Substitutions in a minibinder against a Streptomyces DUF7736 protein

The target is a DUF7736 domain-containing protein from Streptomyces, and the sequence here may be just one of its domains.

Target sequence: MSETRSVPLADILGVTAPGRLPRGREGGRTALLHWMTGTRLEPWQRQRAVDQCAPELLRQHPALCDLAPPPAASDARLSAWLGAAEREIGSTLPVAPLAHWAGHDPALAHAGRAAAGPTG

The binder is a 92-residue miniprotein.

Starting binder sequence: MELFEFVLKVFAEDGTLIYYVPFKKEMRVKEFEKKLNNLLLDIDEDLKEKGYKGYTIILNVPKDQEKVIKKVVKEFKKEAKLPVKVIVEELN

Structure prediction before any mutation:
Amino acid sequence: MSETRSVPLADILGVTAPGRLPRGREGGRTALLHWMTGTRLEPWQRQRAVDQCAPELLRQHPALCDLAPPPAASDARLSAWLGAAEREIGSTLPVAPLAHWAGHDPALAHAGRAAAGPTG
Amino acid sequence: MELFEFVLKVFAEDGTLIYYVPFKKEMRVKEFEKKLNNLLLDIDEDLKEKGYKGYTIILNVPKDQEKVIKKVVKEFKKEAKLPVKVIVEELN
Repeated sequence: MSETRSVPLADILGVTAPGRLPRGREGGRTALLHWMTGTRLEPWQRQRAVDQCAPELLRQHPALCDLAPPPAASDARLSAWLGAAEREIGSTLPVAPLAHWAGHDPALAHAGRAAAGPTG
Repeated sequence: MELFEFVLKVFAEDGTLIYYVPFKKEMRVKEFEKKLNNLLLDIDEDLKEKGYKGYTIILNVPKDQEKVIKKVVKEFKKEAKLPVKVIVEELN
């Protein structure tokens, strides 16, 4: 768990500042969450992963704490802001996984994929 | 605090059941609205990543929660990236 991966800043911001990226740049956070949790997450697991990964990303990269997208900005302004952030702190950052992934949520304990057909 | 529950089923366009998500937890209404909205958007994103062209959600909810559920569904449909049909039915 000491190994890191180079992760695009936009993917990191998709976890630490969700919903505040320009449209078209919101993808890619799933791979980051899979890396940090060590597992392939189902959709109902993703918010719990965000809740645990976001503070850890800020701990690993304190410069993210000073990174605030402009409020109520157009996509063009958000894109320019993101480009400036990438120039200042890097287009990618090294990210280590969580030390402990606490994936169990009793409220969703029975959620699952269907096997090969309808589950009835 | 209120007790919220639902059964959410997700179907591919061909009728194949993809996901089955039962849920039951006490929480505040605003917390539940946010949680359901995020779950729906995460399902939409997951299916888009997997190459689905569209899907159907059936949400079985207690009758006294239908108004809250329909409010969240209305907002979700404004944001969904894939064509989605959402059916809200009473939980037995």

The site combines a helical surface, including target R29, P43, W44, R46 and Q47, with a loop running from target A107 to A114. The binder lays its second strand along that loop and its first helix against the helical surface. All structures and changes in binding are computed, and none is confirmed by measurement.

Each design adds substitutions to the template, meaning the best binder so far, and is compared with it.

1. Q: In the binder's first helix, D42 forms a salt bridge with target R29 and rests against target P43 and R46, while K50 sits near the like charge of target R113. With D42->M + K50->D, is the binder predicted to hold on more firmly? A: No, far less firmly, and the starting template stays. The variant has no reliable placement on the target. Methionine cannot pair with arginine, which may outweigh any charge relief at position 50, but the two effects cannot be separated.

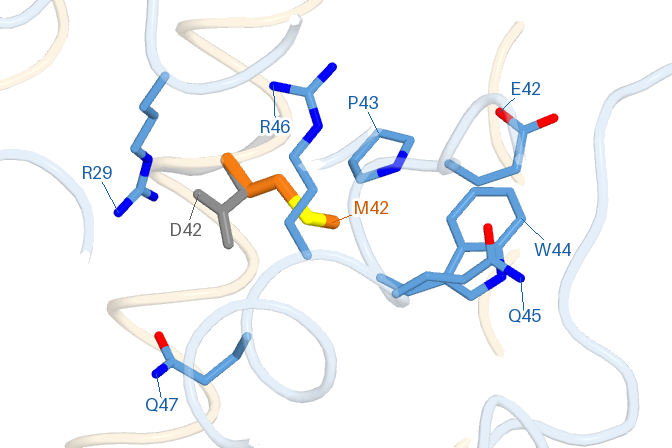
D42->M, with the variant overlaid on the earlier design's pose near target R29, P43 and R46, showing the old side chain in gray, the new one in orange and target residues in blue. In every panel, a dashed line is a polar contact in that particular model; some don't hold up in repeat predictions, and the text doesn't count them.

2. Q: Binder Y20, on the second strand, makes a backbone hydrogen bond with target G112, and N60, on the third, has no lasting target contact. Would Y20->F + N60->S make predicted binding worse or better? A: Neither, so the template is unchanged. F20 keeps the backbone bond and S60 stays out of the interface. The tyrosine hydroxyl seems dispensable, as fits a contact made through the main chain.

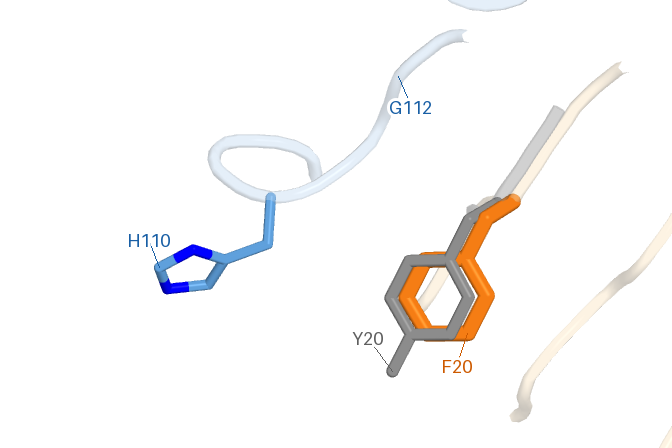
Y20->F beside target H110 and G112.

3. Q: Binder T16 lies in a loop without a stable target contact, and K35, in the first helix, only grazes target D105. Would T16->S + K35->R be a gain or a loss for predicted binding? A: A gain, and this design becomes the template. R35 forms a salt bridge with target D51, and binder E45 picks up a hydrogen bond to target T30. Arginine's long reach and broad charged group suit a carboxylate partner. Since S16 still makes no contact, R35 is the likelier cause, though it is not tested alone.

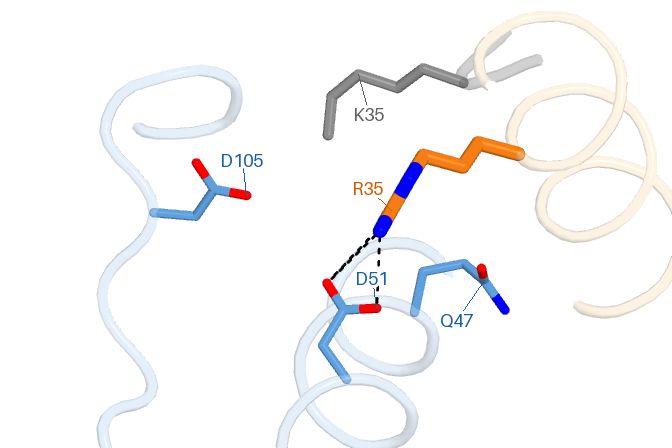
K35->R with target Q47, D51 and D105.

4. Q: Binder L41, in the first helix, brushes target R23, while E79, in the second, lies against target R20 and forms a salt bridge with it. True or false: L41->V + E79->H is predicted to bind less tightly than the template. A: True, much less tightly, and both are discarded. Neither new residue keeps a target contact, and the bond from binder E45 to target T30 disappears. Valine is shorter and less suited to a helix, and histidine lacks the negative charge, so either could contribute.

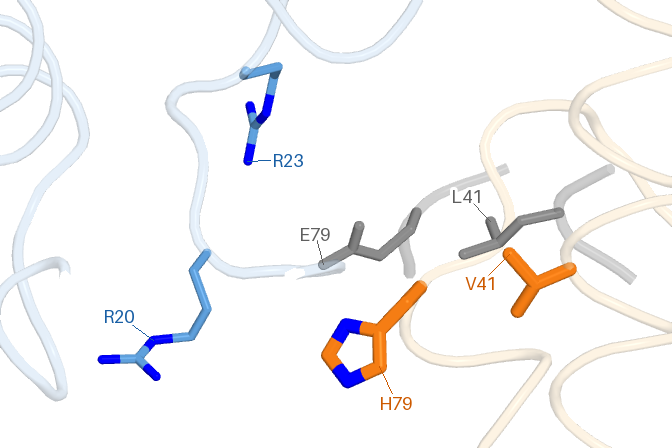
L41->V + E79->H with target R20 and R23.

5. Q: Binder F23, on the second strand, sits against target A107 and L108, and K48, in the first helix, meets target E26 through packing and a salt bridge. Does F23->Y + K48->R give a firmer modelled hold? A: Yes, a firmer one, and both substitutions join the template. Y23 covers the same target residues, and R48 keeps the salt bridge. The ring and the positive charge are preserved, but these similar contacts do not explain the gain.

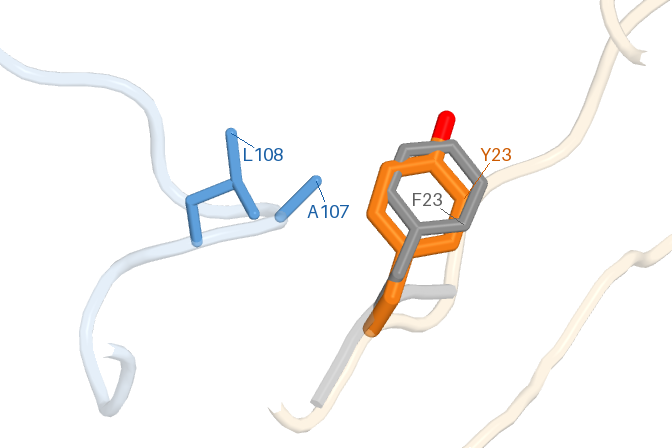
F23->Y against target A107 and L108.

6. Q: Binder V21, on the strand, touches target W44 and A111, and L39 reaches the same tryptophan from the first helix. Would V21->P + L39->G leave computed binding worse or better? A: Far worse, so the template stands. The modelling no longer settles on a dependable complex. Proline removes a backbone NH and fits strands poorly, while glycine removes a hydrophobic side chain and loosens helices. Both the fold and the cover over target W44 may suffer.

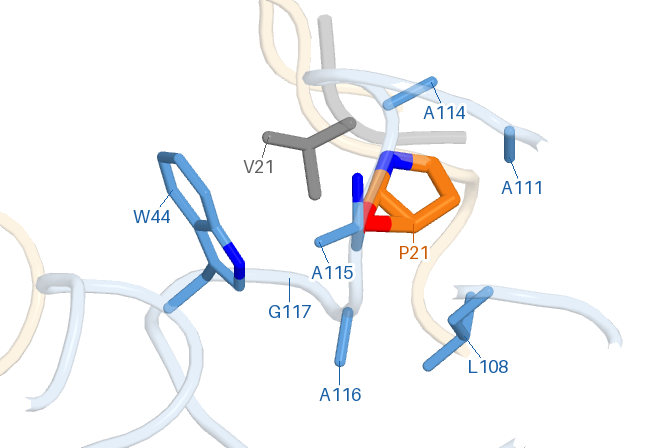
V21->P near target W44, L108 and A111.

7. Q: Binder L39 rests on target W44, and K81, in a loop, has no persistent target contact in this template. Is L39->A + K81->E a predicted gain or loss? A: A large loss, and neither is kept. A39 no longer reaches the target. E81 gains packing and a salt bridge with target R25, while binder R48 loses its bridge to target E26. Alanine is probably too small to cover the tryptophan, and the new charge pair does not rescue the design.

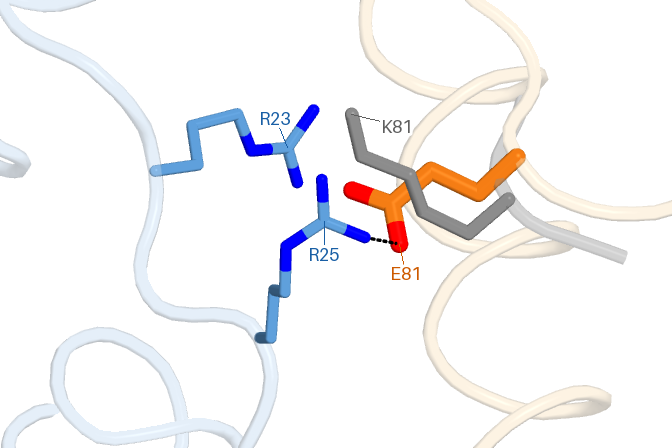
K81->E with target R23 and R25.

8. Q: On the strand, binder Y20 bonds to the backbone of target G112, and V21 nestles against target W44 and A111. True or false: Y20->R + V21->F weakens predicted binding. A: True, by a wide margin, and the template remains. Both positions keep their contacts, but binder P22 loses target A111 and binder D46 comes near the like charge of target E42. A bulky phenylalanine may shift the fit, although R20 also adds positive charge near an arginine-rich target.

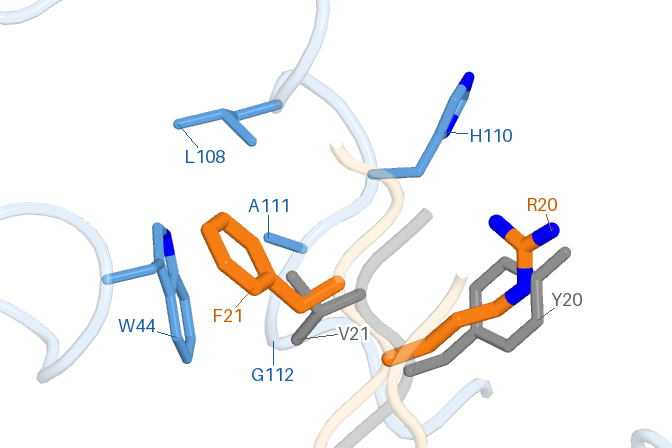
Y20->R + V21->F with target W44, A111 and G112.

9. Q: Binder R35 pairs with target D51, and binder D42 pairs with target R29 while lying against target P43 and R46. With R35->Q + D42->A, is the expected grip firmer? A: No, it is less firm, and the design is set aside. Q35 loses touch with the target, and A42 keeps only the packing. Binder E45 takes over target R29, but the bridges from binder D46 to target R46 and binder R48 to target E26 vanish. Neutralizing the two helix positions seems to cost more than the rearrangement recovers.

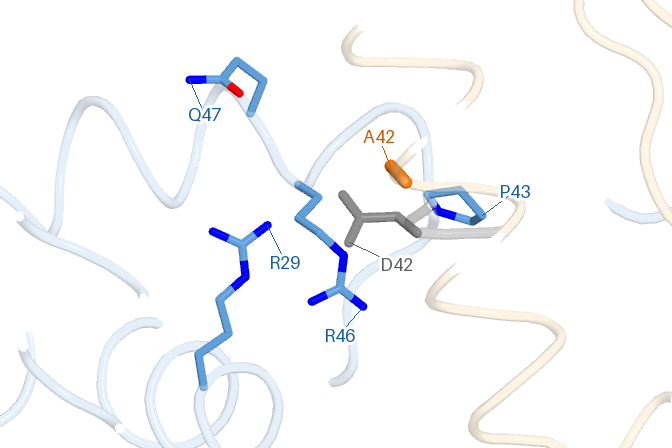
D42->A with target R29, P43, R46 and Q47.

10. Q: Binder P22, on the strand, lies against target H110 and A111, and L39 contacts target W44. Would P22->A + L39->I make modelled binding worse or better? A: Worse, so neither carries forward. With a backbone NH now available, A22 hydrogen-bonds to the main chain of target A109 and H110. I39, however, leaves the tryptophan and only skims target Q47. All three designs that replace L39 fare poorly, suggesting that leucine's shape matters, though each carries another substitution.

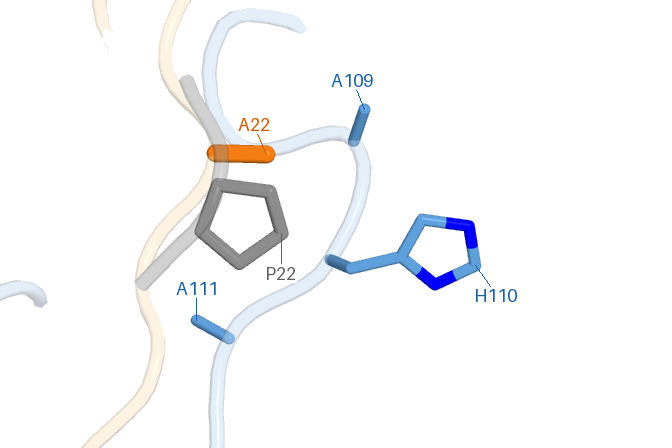
P22->A beside target A109, H110 and A111.

11. Q: Binder I18, on the strand, makes a backbone hydrogen bond with target A114, and R48 has its salt bridge with target E26. Would I18->Y + R48->N bring a computed gain or loss? A: A loss, and the template holds. Y18 keeps the backbone bond and binder L41 settles against target R23, but the shorter, neutral N48 makes no lasting contact. Losing reach and charge there is a plausible cause, though tyrosine may also fit the binder's own fold less well.

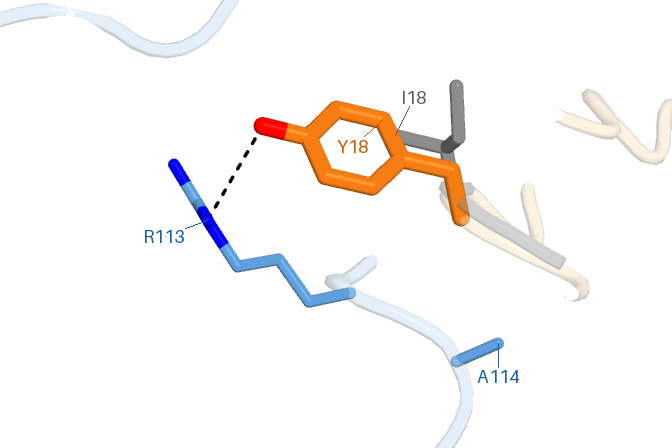
I18->Y beside target R113 and A114.

12. Q: In the first helix, binder E45 hydrogen-bonds to target T30 and the backbone of target G27, and binder D46 touches target P43. Both form salt bridges with target R46. True or false: E45->R + D46->N is expected to bind less tightly. A: True, far less tightly, and it is dropped. No trustworthy bound arrangement emerges. Removing both acids and adding a positive charge near target R29 and R46 probably turns attraction into repulsion.

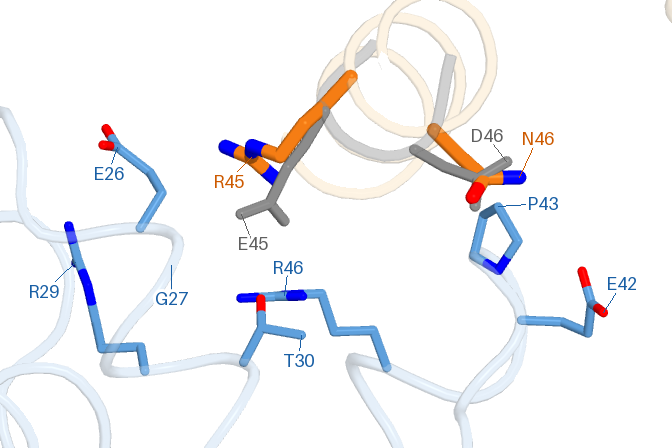
E45->R + D46->N near target G27, R29, T30, P43 and R46.

13. Q: Binder L17, in the loop before the second strand, touches target A114, and P22 touches target H110 and A111. Does L17->Y + P22->E hold the target more firmly in the prediction? A: No, about as firmly as before, and the template is retained. E22 bonds to the backbone of target A109 and H110 and adds a further hydrogen bond to that histidine. Y17 merely brushes target A115, while binder Y19 loses target P43 and binder V21 loses target A111. The new bonds and lost packing may cancel.

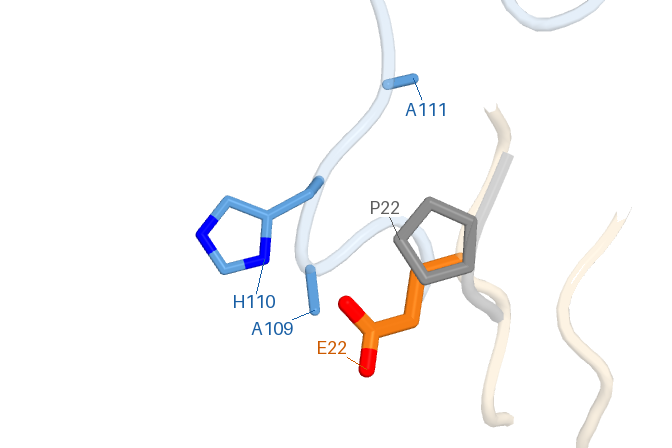
P22->E with target A109, H110 and A111.

14. Q: Binder P22 sits on target H110 and A111, while K81 has no regular partner on the target. Would P22->K + K81->E make predicted binding worse or better? A: Neither, and the template stays. K22 bonds to the backbone of target A109 and H110, and E81 pairs with target R25. Binder R48 trades target E26 for the backbone of target R25, and binder E45 loses its bridge to target R46. Position 22 appears to accept either charge. Because K81->E is tolerated here, L39->A becomes the stronger suspect in design 7.

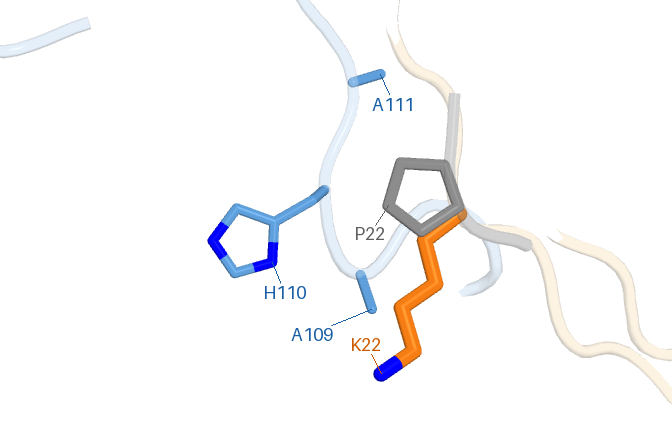
P22->K with target A109, H110 and A111.

15. Q: Binder Y19, on the strand, spans target P43, W44 and R113, and N38, in the first helix, rests on and hydrogen-bonds to target Q47. Is Y19->I + N38->L an expected gain or loss? A: A loss, so it is not adopted. I19 keeps only target W44, and L38 lies against target P18 and E26 instead of Q47. Binder Y23 loses target A107 and L108, and the bridge from binder R48 goes too. Without the broad ring and the polar amide, the binder seems to sit differently.

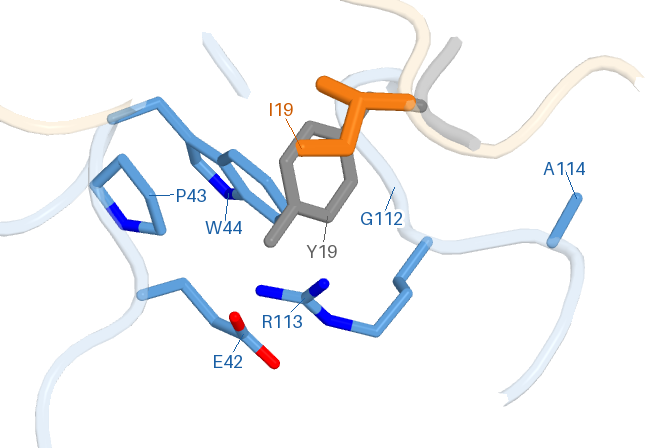
Y19->I with target P43, W44 and R113.

16. Q: Binder K24, on the strand, makes glancing contact with target A107, and E49, in the first helix, forms a salt bridge with target R40. True or false: K24->E + E49->A lowers predicted binding. A: False; binding is computed to be roughly equal, and the template is unchanged. E24 still only grazes target A107, and A49 loses the bridge. That charge pair may be exposed to water and worth little.

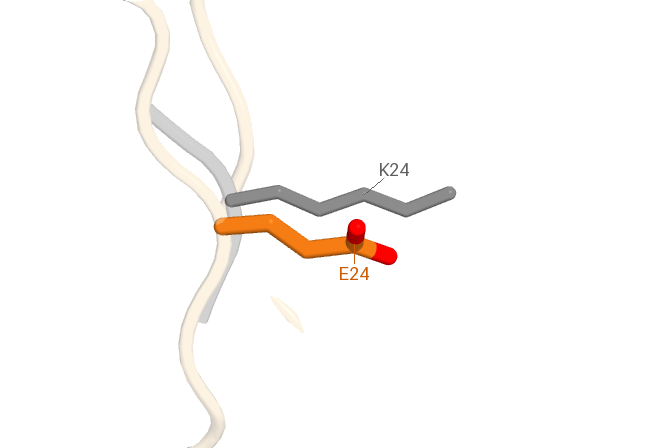
K24->E, with no target residue near enough to be drawn.

The best binder overall is design 5, carrying T16->S + F23->Y + K35->R + K48->R. It is predicted to bind far better than the starting binder, with a confidently modelled interface.

Final binder sequence: MELFEFVLKVFAEDGSLIYYVPYKKEMRVKEFEKRLNNLLLDIDEDLREKGYKGYTIILNVPKDQEKVIKKVVKEFKKEAKLPVKVIVEELN

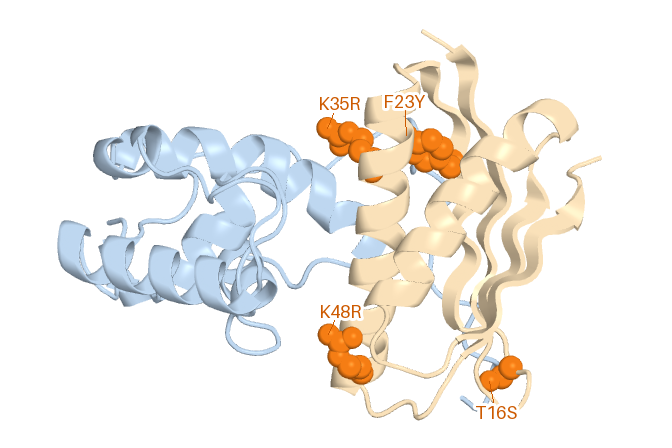
The whole final complex, with the target in pale blue, the binder in pale orange and the side chains that differ from the start as orange spheres.

Although paired substitutions leave individual roles uncertain, the predictions favor a binder strand that bonds through the backbone of positions 18 and 20 to target A114 and G112. Around target W44, they favor an aromatic ring at binder position 19, a compact valine at 21 and leucine at 39. Another ring at 23 covers target A107 and L108.

Along the binder's first helix, they favor acids at 42, 45 and 46 facing target R29 and R46, arginines at 35 and 48 for target D51 and E26, and an amide at 38 for target Q47. Binder L41 and E79 are also worth retaining, while positions 17, 22, 24, 49 and 81 look more tolerant. The changes to avoid are shrinking or reshaping L39, putting proline or a bulky ring at 21, and neutralizing or reversing the helix's central acidic patch.